The target was the bacterial DNA-binding protein HU.

Target sequence: MKKTASNDNLVTKMEIVRDLAKKSKLTHSVAKDILNNLLDIIERNLKKEKRLQIIGFGSFYTKLRSARTAINPNTRKPVQVPEKKLVKFAPGKALREAVNKK

Starting antibody Fv, numbered sequentially along its heavy (H:) and light (L:) chains: VH: EVQLVESGGGLVQPGGSLRLSCAASGFIFSFNRMHWVRQAPGKGLEWVSAISSDSDLIYYADSVKGRFTISRDNSKNTLYLQMNSLRAEDTAVYYCARFSFEPPISPSDGTVWGQGTLVTVSS VL: DIQMTQSPSSLSASVGDRVTITCQASQDIFDSLNWYQQKPGKAPKLLIYDADNLETGVPSRFSGSGSGTDFTFTISSLQPEDIATYYCQQSLTYPYTFGQGTKVEIK

Predicted starting complex, target first:
Amino acid sequence: MKKTASNDNLVTKMEIVRDLAKKSKLTHSVAKDILNNLLDIIERNLKKEKRLQIIGFGSFYTKLRSARTAINPNTRKPVQVPEKKLVKFAPGKALREAVNKK
Amino acid sequence: EVQLVESGGGLVQPGGSLRLSCAASGFIFSFNRMHWVRQAPGKGLEWVSAISSDSDLIYYADSVKGRFTISRDNSKNTLYLQMNSLRAEDTAVYYCARFSFEPPISPSDGTVWGQGTLVTVSS
Amino acid sequence: DIQMTQSPSSLSASVGDRVTITCQASQDIFDSLNWYQQKPGKAPKLLIYDADNLETGVPSRFSGSGSGTDFTFTISSLQPEDIATYYCQQSLTYPYTFGQGTKVEIK
């Protein structure tokens, strides 16, 4: 038997769902729906360039990478590329301190 | 090489309308988010509005919401600001700008401002 | 909206002096703080972006530092051509907001 993923530096979505279901006394199906809805809420608001602030945890936001010159790897020539939204997470003070305690 | 040139400023009575234009050259206009920023005589800078490269996202300062409309015509490399219901406090030099807060790779990269166009709202 | 409070509103210094201007944001803006120079009758010119990055062609006597809510702009050795008004600006969220400006003069 092998339960390797969560013990090997990776916690998967399914493991999060299982833990959420257990902690909240929910079925796995309901817990999965809640997690998917949360991720969808985050995505929809980031598409509108809104900042999602979760007090005591952190913020999700976008930073604009402006249109700029890039080098085409195939032609090795300069080419302009359009603006692009970069998704960022900024941890709050409480989270930063918590991971460094003990 | 990279230029932004505003036009359409002038004297207008309170309650009147003006349409500002900003002609862009030297870069791919349709790739870039564009902004309007204004400065009242002897005062500081106030951001007014922004429009994404495809016009999908549009933002306004609260002071101009419902009165001003930003738009662009990518086929003409032109940014516009329609100003309605003008007030004395809208008196300012209006700049168009392309903001870039990143290391440039070519001379056409970077932040660019136009020379500004004066709008005076007075009886 | 994020308010930017700039200090001082004006200053006088001698050529060669070190000049320091501060800017405080009403909430955490991480490093999304830019500095502009504006001379009378001209459009603003970007000097520093994202707190501490020098824009191309800007002399090395200009520098910036800070993060979060407290930011500093420094001219290490003031030159006669640095007479201008300086503005900080946050670029984290719309509306972009500017400090009220600092007028720098030579004694």

Nothing was measured in a laboratory, and every structure and effect described here was a computed prediction.

The first trial changed N to M at position H:32 and D to E at H:109, a pair predicted to weaken binding greatly. H:N32 had only grazed the target's A67 and E83, whereas H:D109 had rested against R68 and hydrogen-bonded to both the side chain and backbone of T69. The variant could not be placed reliably on the target, so its contacts were unknown. A longer acid may have overshot T69, but the methionine could also have been responsible. The starting design remained the template, the best design so far, on which each trial was built.

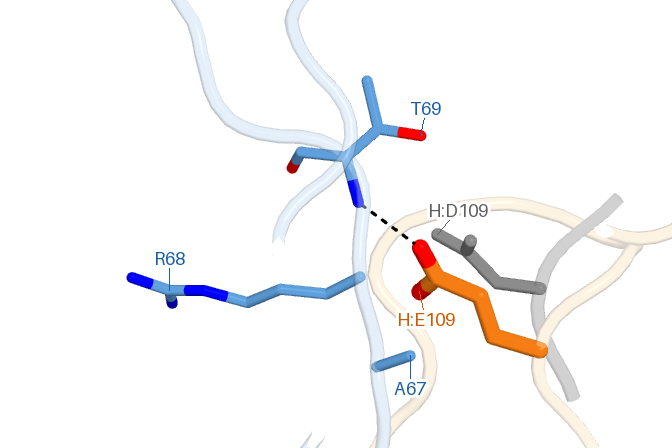
D to E at H:109 near target A67, R68 and T69, with the old side chain gray, the new one orange and target residues blue. Each close-up shows one of several predicted models, with close polar atoms joined by dashes; a bond that most other predictions lack is treated as absent in the text.

Trial 2 combined I to L at H:28 with E to N at H:102 and was predicted to be harmless, though no improvement. Leucine lay against the target's Q80 as isoleucine had. Asparagine kept the glutamate's contact with R65 and its hydrogen bond to the S66 backbone, and also engaged the S66 side chain. Elsewhere, H:S106 lost its hydrogen bond to T69. The acid at H:102 thus seemed dispensable, and the template was unchanged.

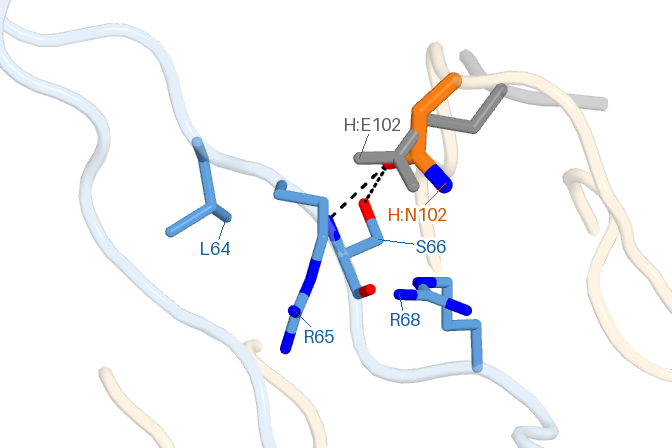
E to N at H:102 beside target L64, R65, S66 and R68.

Replacing F with H at H:31 and E with I at H:102, in trial 3, was predicted to be harmful. H:F31 had covered the target's Q80, V81 and P82, and the smaller, more polar histidine lost V81 while keeping the backbone bond to E83. Isoleucine touched R65 and R68 but made no hydrogen bond to S66, and H:R33 lost its salt bridge to E83. Either replacement could have caused the decline, and neither was kept.

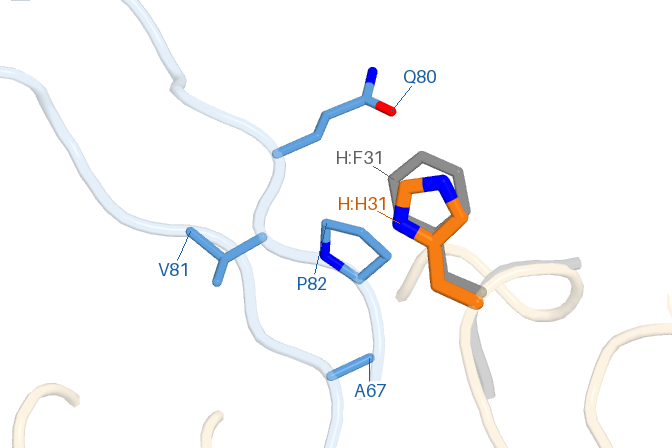
F to H at H:31 beside target A67, Q80, V81 and P82.

In trial 4, E to T at H:102 and I to K at H:105 were together predicted to strengthen binding. Threonine preserved the contact with the target's R65 and the bond to the S66 backbone, while lysine lay against T69 as isoleucine had. These nearly unchanged contacts did not explain the gain, nor could it be assigned to one replacement. Both entered the template.

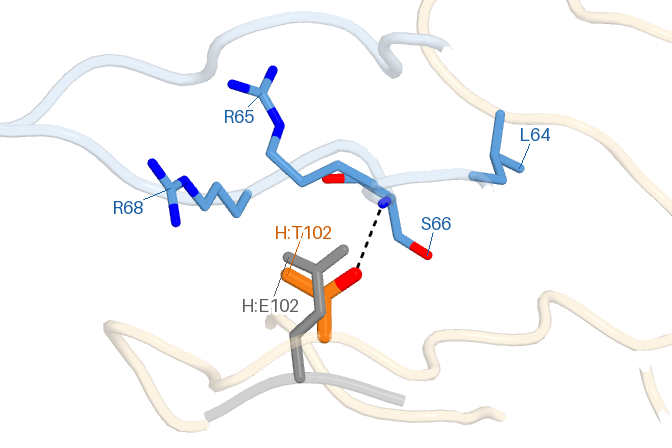
E to T at H:102 with target L64, R65, S66 and R68.

Trial 5 made a single replacement, L to N at H:57, with no appreciable effect on predicted binding. Leucine had leaned on the target's E49. Asparagine gave this up for hydrogen bonds to the K47 backbone and to K85, as an amide can among charged neighbours. H:Y59 gained a bond to the K48 backbone, while H:T102 lost its bond to S66. Gains and losses may have cancelled, and the template kept its leucine.

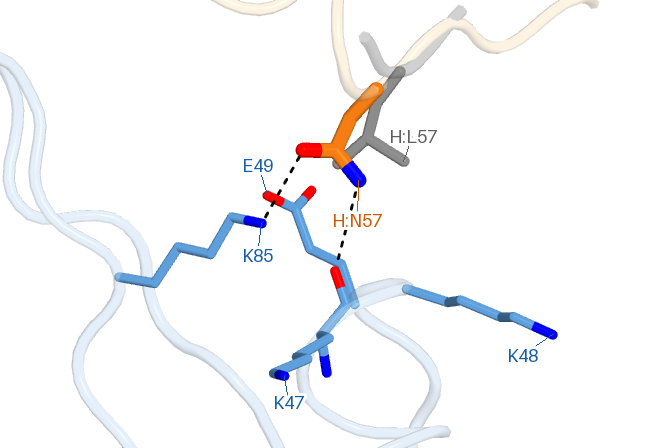
L to N at H:57 among target K47, K48, E49 and K85.

Binding was predicted to weaken in trial 6, which changed F to Q at H:31 and D to W at H:109. Glutamine only skimmed the target surface that the phenyl ring had covered, and the backbone bond to E83 disappeared. Tryptophan still met R68 but lost the aspartate's hydrogen bonds to T69, and H:K105 and H:S106 also let go of that residue. Two separate parts of the interface had apparently loosened, and the pair was discarded.

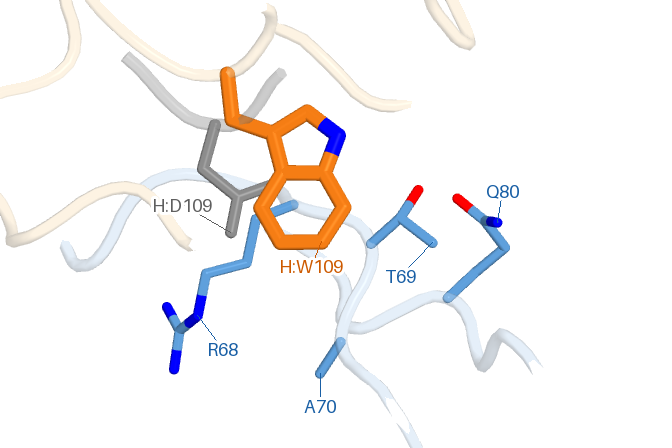
D to W at H:109 near target R68, T69, A70 and Q80.

Trial 7 changed only N to K at H:32, and this was predicted to be harmful. Unlike the asparagine, lysine pressed against the target's A67 and hydrogen-bonded to its backbone. However, H:R33 lost its bond to the E83 backbone region, and H:K105 lost its contact with T69, as did the hydrogen bond from H:S106. The long side chain seemed to have gained local contact by disturbing more useful ones, so asparagine stayed.

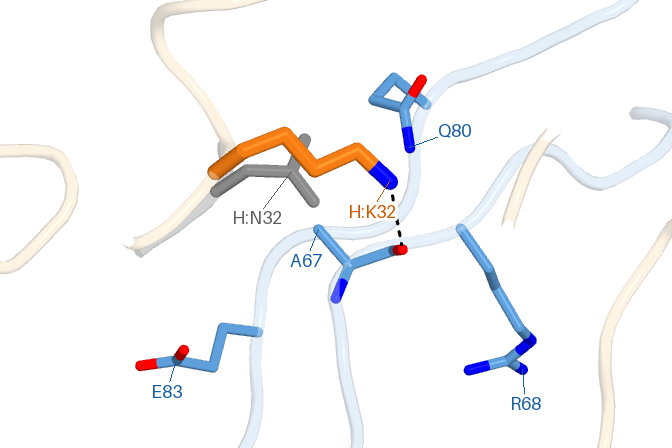
N to K at H:32 near target A67, R68, Q80 and E83.

Y to K at H:59 and F to Y at H:101, tested in trial 8, were predicted to be harmless but brought no benefit. The hydrogen bond from H:Y59 to the target's E49 was lost, and the lysine merely brushed K48. Either ring at H:101 made only marginal contact with S66. The bond to E49 appeared expendable in this setting, perhaps offset by new packing of H:L57 on K48. Neither replacement was carried forward.

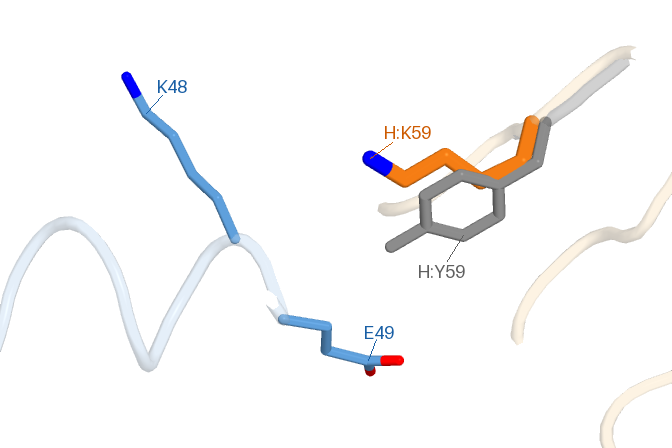
Y to K at H:59 beside target K48 and E49.

Trial 9 paired R to Y at H:33 with L to I at H:57 and was predicted to be very harmful. In the template, H:R33 formed a salt bridge with the target's E49 and contacted L64 and E83, while H:L57 also lay against E49. No dependable bound arrangement emerged for the variant, which was rejected. Loss of the positive charge was a plausible cause, although this trial could not separate it from the change in leucine's branching.

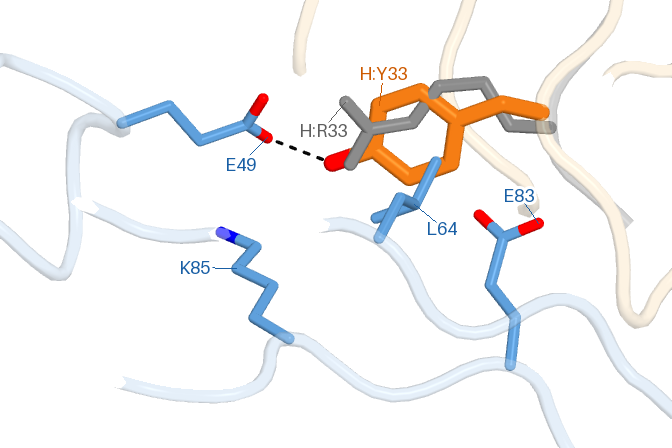
R to Y at H:33 among target E49, L64, E83 and K85.

In the light chain, L to F at L:92 was predicted to be helpful in trial 10. Both residues sat against the target's R51 and Y61, and the replacement came at the cost of a hydrogen bond from L:Q27 to R51. A flat aromatic ring may have fitted the tyrosine and the arginine's guanidinium group better than a branched aliphatic chain did. The gain belonged to this replacement alone, and it joined the template.

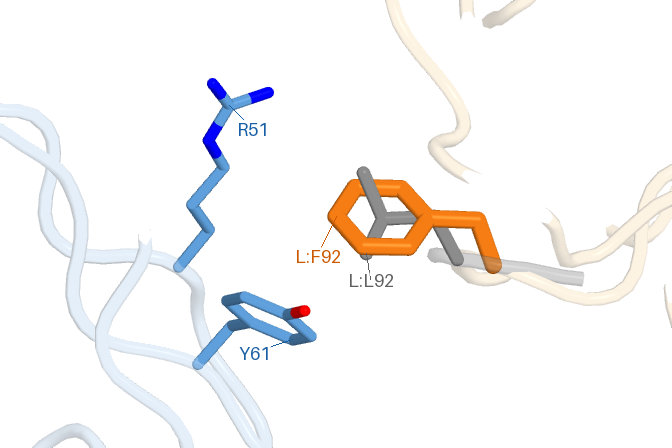
L to F at L:92 beside target R51 and Y61.

Trial 11 combined L to N at H:57 with Y to H at L:94, and predicted binding strengthened. Asparagine again hydrogen-bonded to the target's K47 backbone and K85, this time without surrendering the contact with E49. Histidine, like the tyrosine before it, lay at the fringe of E49, and it also grazed L64. L:D31 lost a salt bridge to K63. The asparagine alone had been neutral on an earlier template, so the benefit may have depended on the histidine or on L:F92. Both replacements were adopted.

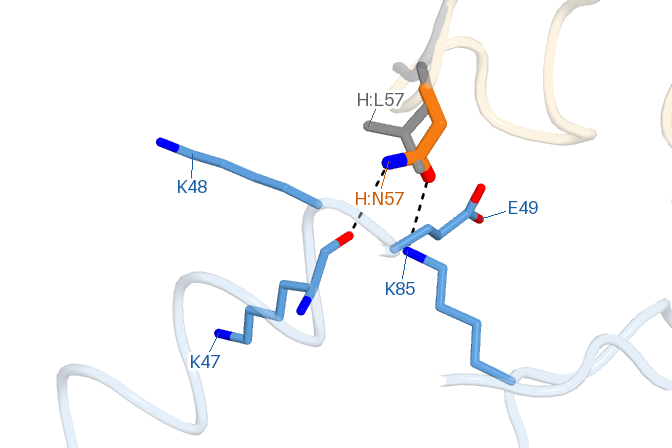
L to N at H:57 with target K47, K48, E49 and K85.

A large weakening of binding was predicted for trial 12, Y to K at H:59 with S to Y at H:100. Lysine kept the tyrosine's bond to the target's K48 backbone but not that to E49. Where H:S100 had scarcely reached the target, the new ring lay across S66, A67 and R68. Meanwhile H:D109 lost R68 and the T69 backbone, and H:N57 lost K85. Since the lysine had been tolerated in trial 8, crowding by the ring was the likelier cause, though unproven. The template stood.

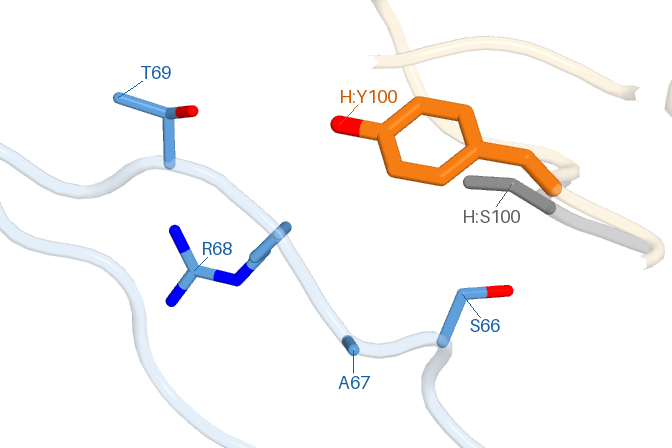
S to Y at H:100 near target S66, A67, R68 and T69.

Trial 13 tested R to Y at H:33 alone, and it was predicted to be severely harmful. Tyrosine still contacted the target's L64 and E83 and could hydrogen-bond to E49, but the arginine's salt bridges to E49 and E83 were gone. New light-chain contacts with K63 and R51 did not compensate. Neutral hydrogen bonding was apparently no substitute for a positive charge between these glutamates, and arginine was retained.

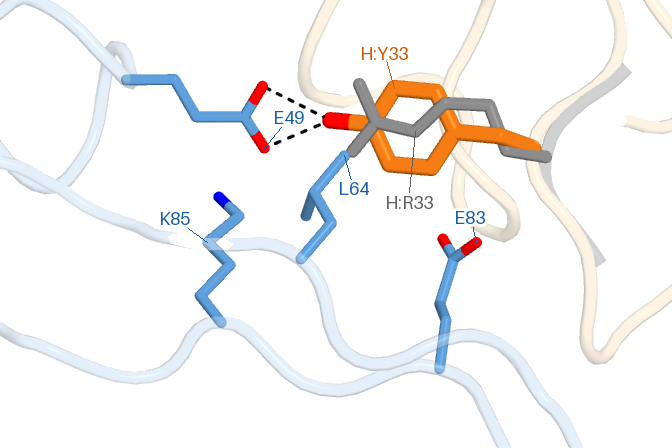
R to Y at H:33 with target E49, L64, E83 and K85.

F to L at H:31 and F to N at H:99, in trial 14, were predicted to weaken binding sharply. Leucine preserved the contacts with the target's Q80, V81, P82 and E83, and asparagine made a backbone hydrogen bond to S66, which H:F99 had only approached in the template. The contacts therefore did not account for the result. One or both rings may have supported the shape of the binding loops, and both phenylalanines stayed.

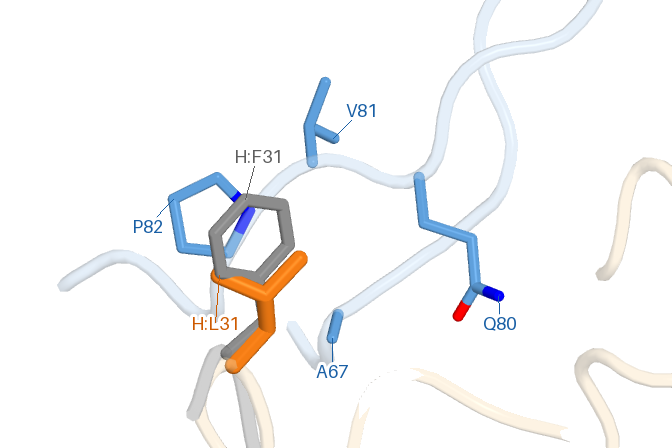
F to L at H:31 beside target A67, Q80, V81 and P82.

Trial 15 introduced N to S at H:57 and S to T at H:100, a combination predicted to be harmful. The shorter serine still bonded to the target's K85 but no longer reached E49 or the K47 backbone. Threonine sat more firmly against S66, and H:R33 came close to the like-charged K85. Lost reach at H:57 and added bulk at H:100 were both possible causes, and neither replacement was kept.

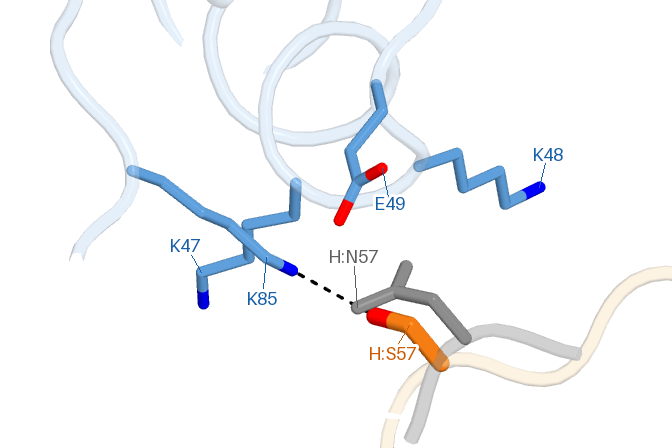
N to S at H:57 among target K47, K48, E49 and K85.

The best design overall was that of trial 11, carrying H:N57, H:T102, H:K105, L:F92 and L:H94. It was predicted to bind far more strongly than the starting design, although confidence in its modelled interface was only moderate.

Final sequence: VH: EVQLVESGGGLVQPGGSLRLSCAASGFIFSFNRMHWVRQAPGKGLEWVSAISSDSDNIYYADSVKGRFTISRDNSKNTLYLQMNSLRAEDTAVYYCARFSFTPPKSPSDGTVWGQGTLVTVSS VL: DIQMTQSPSSLSASVGDRVTITCQASQDIFDSLNWYQQKPGKAPKLLIYDADNLETGVPSRFSGSGSGTDFTFTISSLQPEDIATYYCQQSFTHPYTFGQGTKVEIK

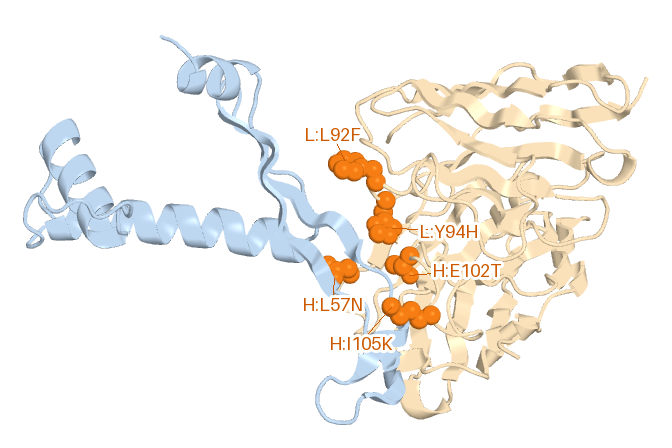
The final complex, with the target pale blue, the binder pale orange and the side chains that differ from the start as orange spheres.

Taken together, the predictions favored arginine at H:33 between the target's E49 and E83, with H:S53 also hydrogen-bonding to E83. They favored aromatic side chains at H:31, over Q80 to P82, and at L:92, which joined L:F30 against Y61. Short polar residues, H:D109 and H:S106, held T69, and asparagine at H:57 spanned K47, E49 and K85, although its benefit appeared only in combination. H:102 accepted neutral polar side chains, and H:28 accepted either leucine or isoleucine.

The clearest things to avoid were tyrosine in place of H:R33 and lysine at H:32. Variants that enlarged H:100 or H:109, or removed the phenylalanine at H:31 or H:99, also fared worse, but always with a second replacement present. Added contact along S66 to R68 was not a benefit in itself, and the predictions tended to favor designs that left the hold on T69 intact.